Interviewer: An isoleucine sits at the start of a target helix, just after a proline-containing loop. What protein is it part of?

Designer: A response regulatory domain-containing protein from unclassified Betaproteobacteria. All structures and binding effects here are computed, not measured.

Interviewer: The target sequence is: MATNILVVDDNPDLGLTLKLALELEGYAAEIATTGTEALARQRQNPAHVVITDIFMPDSDGFELIGTVKREFPATRIIVMSGGGQKLKRDYLSSAELMGVDATLQKPFEIGDLLKVLKSF

The starting minibinder, our first reference, is: MKRSKLIRRIERLRRLIRRRRKRKRRGFDDETLFFFFQVAKLIERKIRRGEPVEEILEKLLELAQ

Structure prediction before any mutation:
Amino acid sequence: MATNILVVDDNPDLGLTLKLALELEGYAAEIATTGTEALARQRQNPAHVVITDIFMPDSDGFELIGTVKREFPATRIIVMSGGGQKLKRDYLSSAELMGVDATLQKPFEIGDLLKVLKSF
Amino acid sequence: MKRSKLIRRIERLRRLIRRRRKRKRRGFDDETLFFFFQVAKLIERKIRRGEPVEEILEKLLELAQ
């Protein structure tokens, strides 16, 4: 049974690129471009791992994390964050306080993501 | 698919990615380009190992157009 992953990022090209990388490594992966879409997908087919960007202009990434942790306590959460140095530090620190399973600063090596996935 | 044909398709993928870098309005952002090139390197390693890549490579080629 393949681990299924939900990738959440408002940039559909980035999401699809990550999905294809994950599929190349044998994972099942789906994408969502908003927190609302991500929750709808998660409720319909709960992923083993949610990989989400915190900064999504039309969605609150922290609200997504909170809801997934509450409704799907077995789902692992990896947070990725880009943006300016000041903004990305504040976002990642907040995600760590929420107890997410891992944080990655964009741009990150795909090998680092794979290492985190294999640790679960 | 033959290894030489897969290598030529990777070379086409890199050309398409470089074209996307030059197109500010419809191009990939820097984060996407970074991941795209990393996936291309991953595919090259899998080709050297004889691992199957054709389906994912085709999807990447479609994305890059």

Edited residues are always the binder's, and the residues they touch are the target's. The first candidate has asparagine in place of Phe35, which contacts Leu14, Leu18, Phe108 and Ile110, and arginine in place of Lys46, which touches Leu24 and pairs with Glu25. How does recognition change?

Designer: Predicted recognition worsens. Asn35 hydrogen-bonds to Thr17 but leaves the hydrophobic cluster, and Arg46 trades the salt bridge for a bond to Leu24's backbone. Either loss could matter.

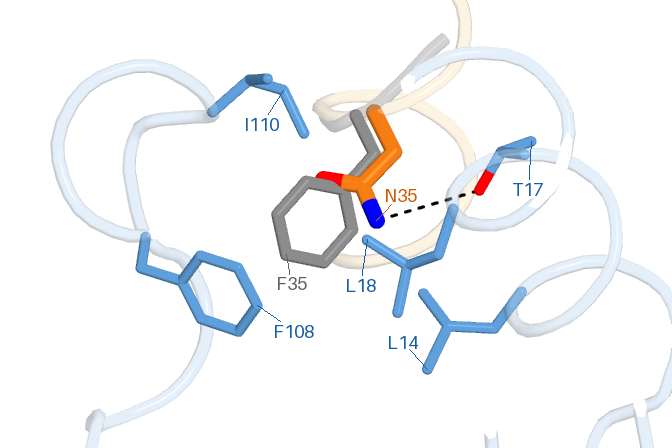
Asparagine in place of Phe35 near Leu14, Thr17, Leu18, Phe108 and Ile110, with old side chains gray, new ones orange and target residues blue. Dashes in these pictures mark polar contacts in a single prediction; a bond that most other predictions lack is treated as absent in the text.

Interviewer: Any benefit from methionine in place of Phe36, against Thr17, and phenylalanine in place of Leu63, against Leu16?

Designer: Yes, a predicted benefit, and this becomes the reference. Met36 keeps Thr17, Phe63 covers Asp13 as well as Leu16, and the binder's Lys59 gains a salt bridge to Glu23. Broader coverage of that target helix may help.

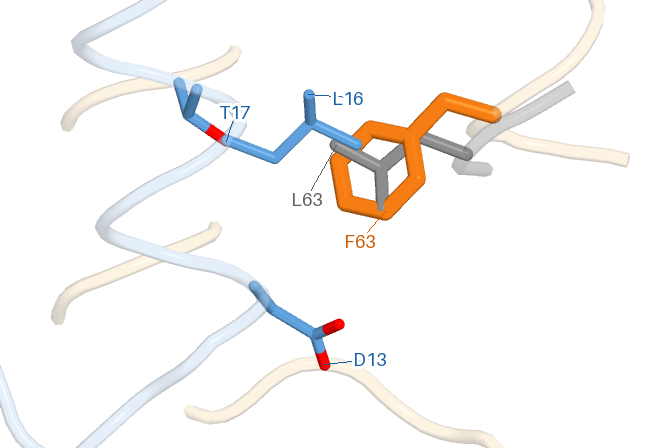
Phenylalanine in place of Leu63, beside Asp13, Leu16 and Thr17.

Interviewer: Take threonine in place of Phe35 in its cluster, leucine in place of Val39 on Ala21, and asparagine in place of Phe63 on Asp13 and Leu16. Your estimate?

Designer: It is predicted to impair binding. Thr35 loses Phe108 but adds Thr17, and Leu39 adds Leu20. Asn63 keeps only Leu16, and the bridge to Glu23 goes, so reduced coverage there is one possible cause.

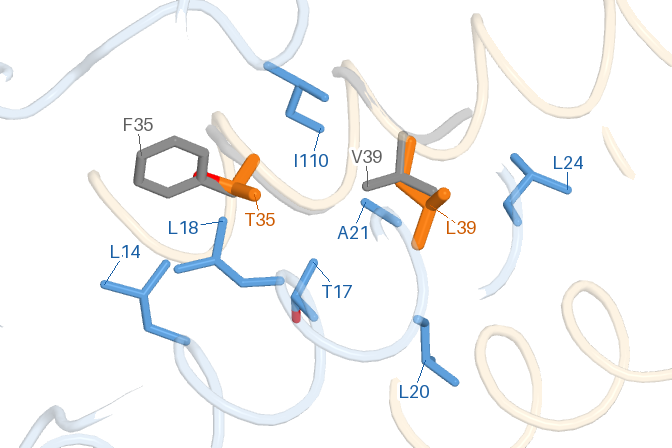
Threonine at 35 and leucine at 39, near Leu14, Thr17, Leu20, Ala21 and Ile110.

Interviewer: In the binder's loop, Phe28 touches Asp13 and Asp29 hydrogen-bonds to Asn11. With glycine and glutamine in their respective places, is predicted affinity gained or lost?

Designer: Neither; predicted affinity is conserved, and the reference stays. Neither new residue makes steady contact, suggesting these loop contacts contribute little.

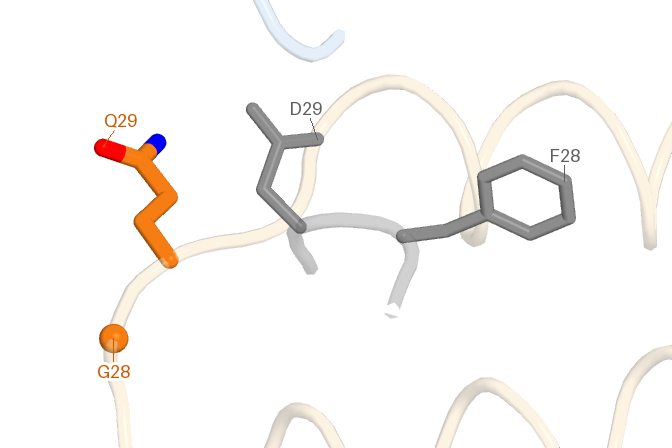
Glycine at 28 and glutamine at 29, with the old binder laid onto the new pose and no target residue close enough to draw.

Interviewer: Consider asparagine in place of that Asp29, alanine in place of Val39 on Ala21, and methionine in place of Ile56 on Leu20, Glu23 and Leu24. Is weaker binding predicted?

Designer: Yes, weaker binding is predicted. Met56 keeps those partners, but Asn29 only grazes Asn11, Ala39 loses Ala21, and the Glu23 bridge disappears. Alanine may be too small for this central position.

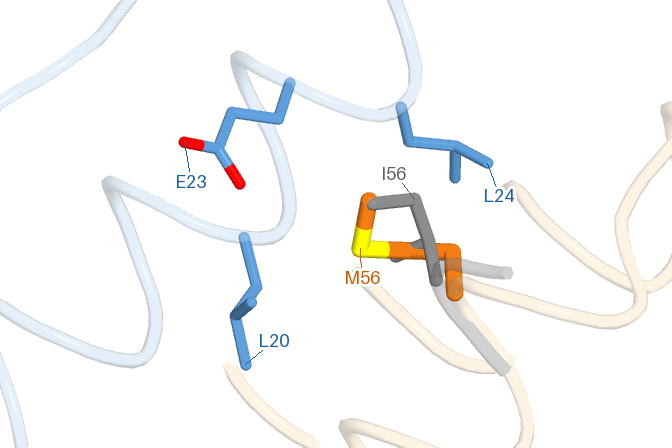
Methionine in place of Ile56, beside Leu20, Glu23 and Leu24.

Interviewer: Glu31 forms a salt bridge with Lys106, and Leu42 rests on Leu24 and Glu25. With phenylalanine at 31 and asparagine at 42, is the candidate expected to bind less well?

Designer: No, about as well in the prediction, so the reference stands. Phe31 spreads over Leu14, Lys106, Pro107 and Phe108, while Asn42 scarcely reaches the target and the binder's Thr32 loses its bond to Asn11. Gains and losses may cancel.

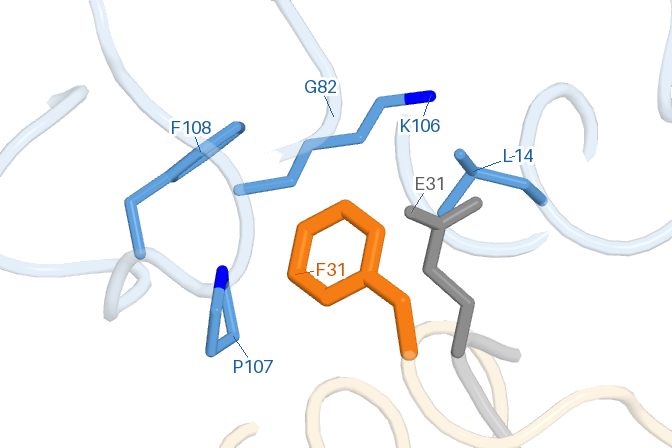
Phenylalanine in place of Glu31, near Leu14, Lys106, Pro107 and Phe108.

Interviewer: What happens to recognition with valine in place of that Glu31, and aspartate in place of Gln38, which hydrogen-bonds to Glu109 and touches Ile110?

Designer: Predicted recognition improves, and both edits carry forward. Val31 lies against Leu14, Lys106 and Pro107, and Asp38 hydrogen-bonds to Ile110's backbone. Aspartate suits the free amides at a helix start, and valine suits a largely nonpolar patch, so either could be helping.

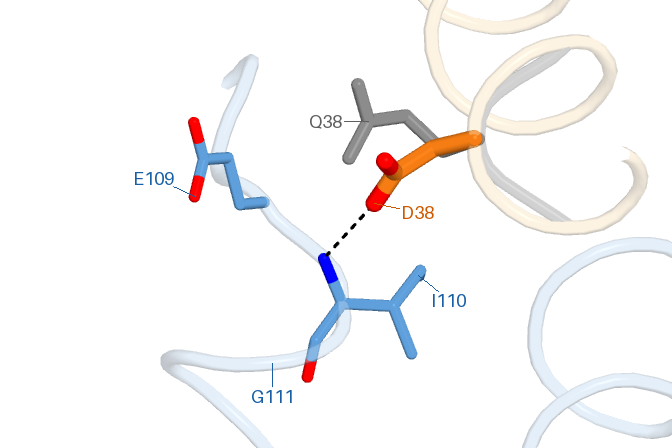
Aspartate in place of Gln38, beside Glu109, Ile110 and Gly111.

Interviewer: Is there a benefit from asparagine in place of Leu42, now on Ile110, arginine in place of Lys59, on Leu20 and Glu23, and lysine in place of Phe63, on Asp13 and Leu16?

Designer: None; it's a predicted liability. Lys63 forms a salt bridge with Asp13, but Asn42 hardly reaches Ile110, and Arg59, still paired with Glu23, approaches the target's Lys19. Repulsion and lost hydrophobic surface may outweigh the new bridge.

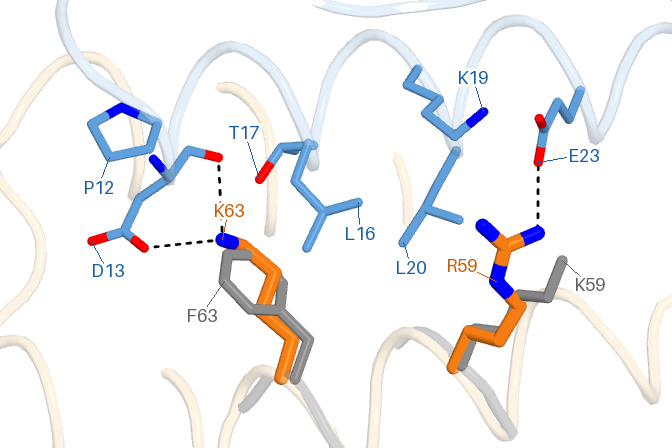
Lysine at 63 and arginine at 59, near Asp13, Leu16, Lys19, Leu20 and Glu23.

Interviewer: Estimate the effect of alanine in place of Phe34, which covers Pro107 through Glu109, and threonine in place of Phe35, on Leu14, Leu18, Pro107, Phe108 and Ile110.

Designer: It is expected to maintain binding, and the reference is unchanged. Ala34 keeps only Pro107, while Thr35 touches Leu14 and Thr17. The thinner contacts don't explain that tolerance, but neither ring appears essential here.

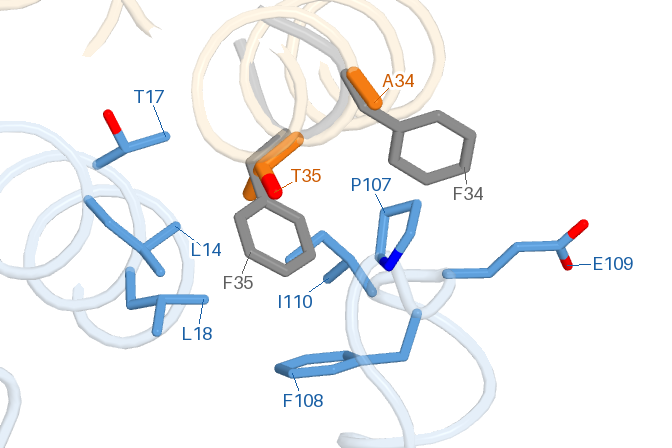
Threonine at 35 and alanine at 34, near Leu14, Thr17, Pro107, Phe108 and Ile110.

Interviewer: Now take glycine in place of Arg26, a loop residue without steady contact, threonine in place of that same Phe35, and leucine in place of Val39, on Ala21. Gain or loss?

Designer: It gains predicted affinity and becomes the reference. Gly26 makes no steady contact, Thr35 touches Leu14, Thr17 and Ile110, and Leu39 spans Leu20, Ala21 and Ile110. A smaller residue may complement a larger one a helical turn away. That pair fared worse alongside Asn63, but the background differed too, so no single edit earns the credit.

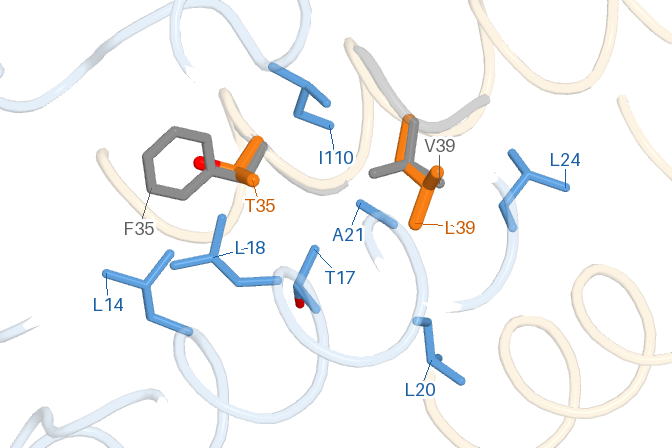
Threonine at 35 and leucine at 39, near Leu14, Thr17, Leu20, Ala21 and Ile110.

Interviewer: Is weaker binding expected with methionine in place of Thr35, on Leu14, Thr17 and Ile110, and leucine in place of Asp38, bonded to Ile110's backbone?

Designer: Yes, far weaker binding is expected. No reliable pose emerges, so contacts can't be read. Leucine's side chain cannot accept that hydrogen bond, which is a plausible cause.

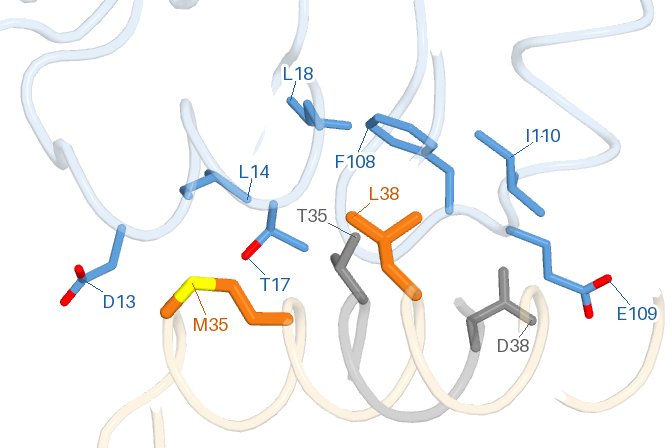
Leucine at 38 and methionine at 35, near Leu14, Thr17, Phe108 and Ile110.

Interviewer: Suppose leucine in place of Asp38 comes instead with arginine in place of Lys46, the partner of Leu24 and Glu25. Is that predicted to bind less well?

Designer: Yes, far less well in the prediction, again without a trustworthy pose. Leu38 is common to both candidates, making it the main suspect, though it never appears alone.

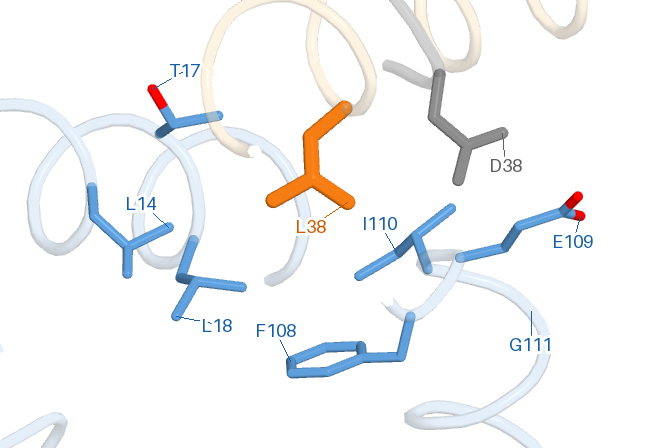
Leucine in place of Asp38, near Phe108, Glu109, Ile110 and Gly111.

Interviewer: How does recognition respond to glycine in place of that Lys46, phenylalanine in place of Leu60, on Leu20, and methionine in place of Phe63, on Asp13 and Leu16?

Designer: Predicted recognition worsens sharply. Phe60 and Met63 keep those partners, but Gly46 loses both Leu24 and Glu25, and the binder's Leu39 slips off Ile110. Glycine may also loosen the binder's helix.

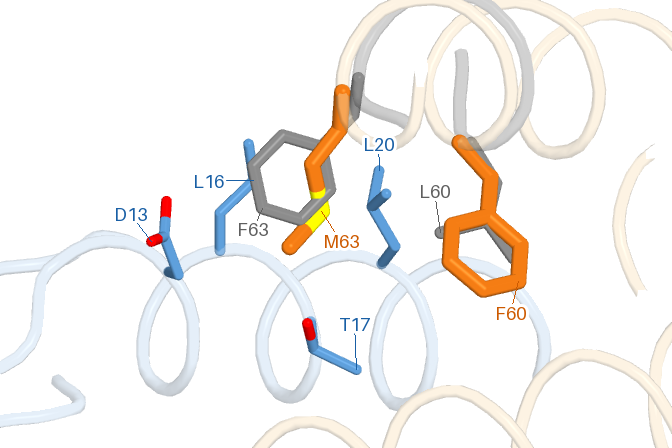
Methionine at 63 and phenylalanine at 60, near Asp13, Leu16, Thr17 and Leu20.

Interviewer: Any benefit from leucine in place of Asp29, bonded to Asn11, and arginine in place of Ile56, on Leu20, Glu23 and Leu24?

Designer: None; the predicted cost is large. Leu29 loses contact, while Arg56 keeps its neighbours and adds a salt bridge to Glu23. Since losing the bond at 29 was tolerated earlier, I suspect the charge placed between two target leucines.

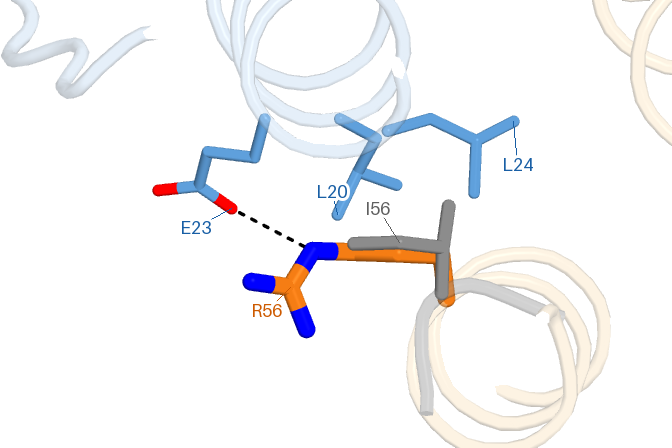
Arginine in place of Ile56, beside Leu20, Glu23 and Leu24.

Interviewer: What is your estimate for lysine in place of Leu39, on Leu20, Ala21 and Ile110, with aspartate in place of Phe63, on Asp13 and Leu16?

Designer: It is predicted to impair binding severely, and no dependable pose is found. Lysine would bring charge into a hydrophobic patch, and aspartate could repel the target's Asp13.

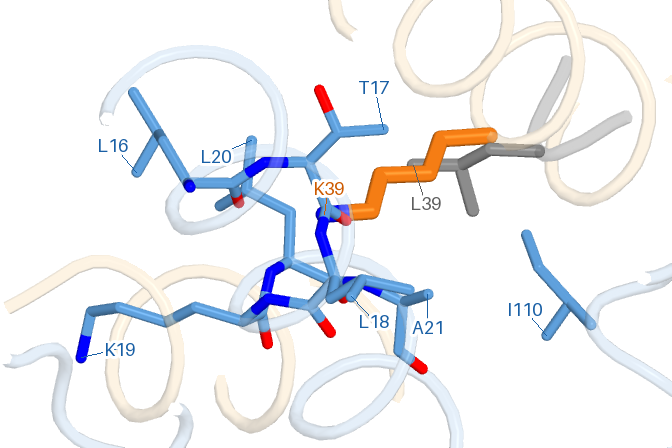
Lysine in place of Leu39, laid onto the earlier design's pose near Leu20, Ala21 and Ile110.

Interviewer: Does computed affinity rise or fall with phenylalanine in place of Asp38, at Ile110's backbone, and tyrosine in place of Lys59, on Leu20 and Glu23?

Designer: Predicted affinity falls steeply, and the binder shifts position. Phe38 reaches Thr17, Leu18, Ala21 and Phe108 through Ile110, while Tyr59 hydrogen-bonds to Thr17 and Asp13's backbone. The added contacts apparently can't replace the Ile110 backbone bond and the Glu23 bridge.

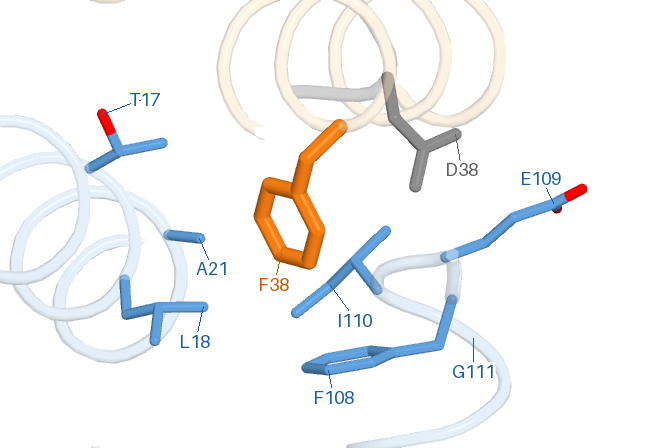
Phenylalanine in place of Asp38, near Thr17, Leu18, Ala21, Phe108 and Ile110.

Interviewer: Is weaker binding predicted with arginine in place of both Pro52, a loop residue brushing Leu24, and Leu60, on Leu20?

Designer: Yes, much weaker binding is predicted. Arg52 has no steady contact, Arg60 still meets Leu20, and the binder's Leu39 leaves Ile110. Charge probably suits that leucine surface poorly, though losing proline could also alter the loop.

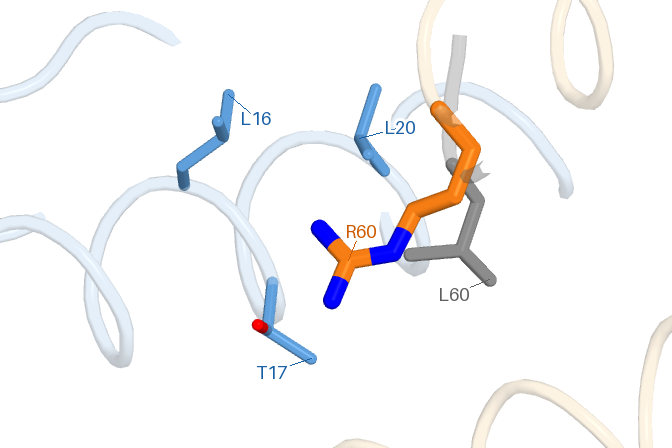
Arginine in place of Leu60, near Leu16, Thr17 and Leu20.

Interviewer: Take glutamate in place of Pro52 and arginine in place of Val53, both brushing Leu24, plus glutamine in place of Lys59, on Leu20 and Glu23. Is it expected to bind less well?

Designer: Yes, less well as modelled. Glu52 loses contact, Arg53 bonds to Leu24's backbone, and Gln59 keeps only Leu20. The missing salt bridge may contribute.

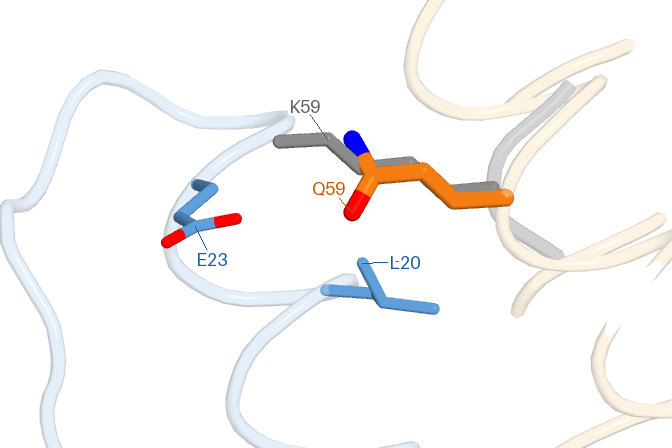
Glutamine in place of Lys59, beside Leu20 and Glu23.

Interviewer: How is recognition altered by tyrosine in place of both Phe34, on Pro107 through Glu109, and Val53, brushing Leu24, with glycine in place of Lys46, on Leu24 and Glu25?

Designer: Predicted recognition worsens. Tyr53 settles against Leu24, but Tyr34 loses Phe108, Gly46 loses both partners, and the binder's Ile56 leaves Leu20. The absent Glu25 bridge is again a possible cause.

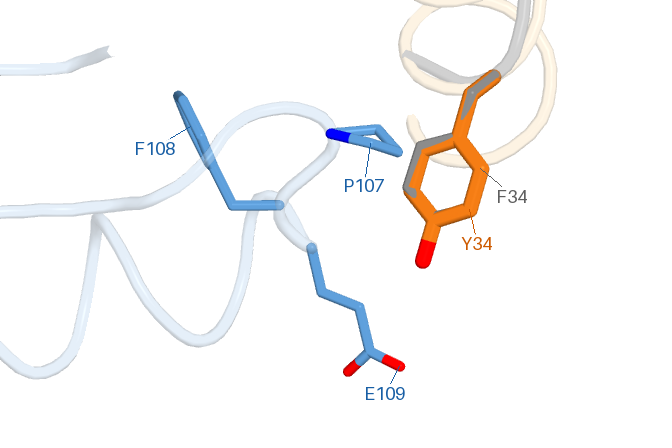
Tyrosine in place of Phe34, beside Pro107, Phe108 and Glu109.

Interviewer: Which design is best overall?

Designer: The reference carrying Gly26, Val31, Thr35, Met36, Asp38, Leu39 and Phe63. Its modelled interface is confident, and its predicted binding is far better than the start's.

Its sequence is: MKRSKLIRRIERLRRLIRRRRKRKRGGFDDVTLFTMFDLAKLIERKIRRGEPVEEILEKLLEFAQ

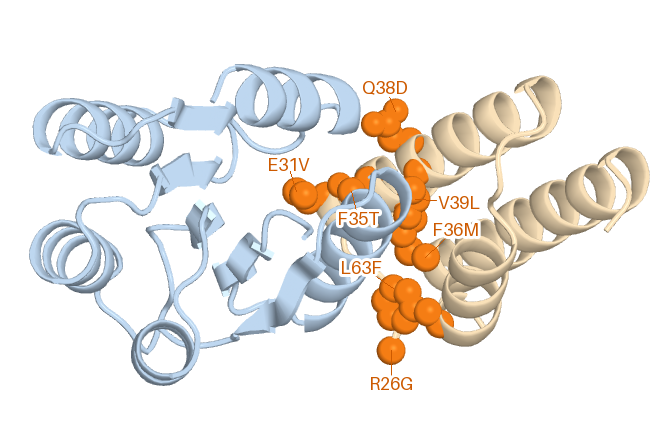
The final complex, with the target pale blue, the binder pale orange and side chains differing from the start as orange spheres.

Interviewer: What does this target want from a binder?

Designer: The predictions favor hydrophobic coverage with a few well-placed polar contacts, though grouped edits leave individual roles inferred. On the binder, they favor Leu39, Ile56 and Leu60 around the target's Leu20, Phe63 over Leu16, and compact Val31 and Thr35 against Leu14. Asp38 suits the target's Ile110 backbone, while Lys46 and Lys59 pair with its Glu25 and Glu23. Binder positions 28, 29 and 34 look more forgiving. The predictions argue against hydrophobic replacements at 38, charges at 39, 56, 60 or 63, and glycine at 46. An extra salt bridge is no assurance of improvement where it displaces a hydrophobic side chain.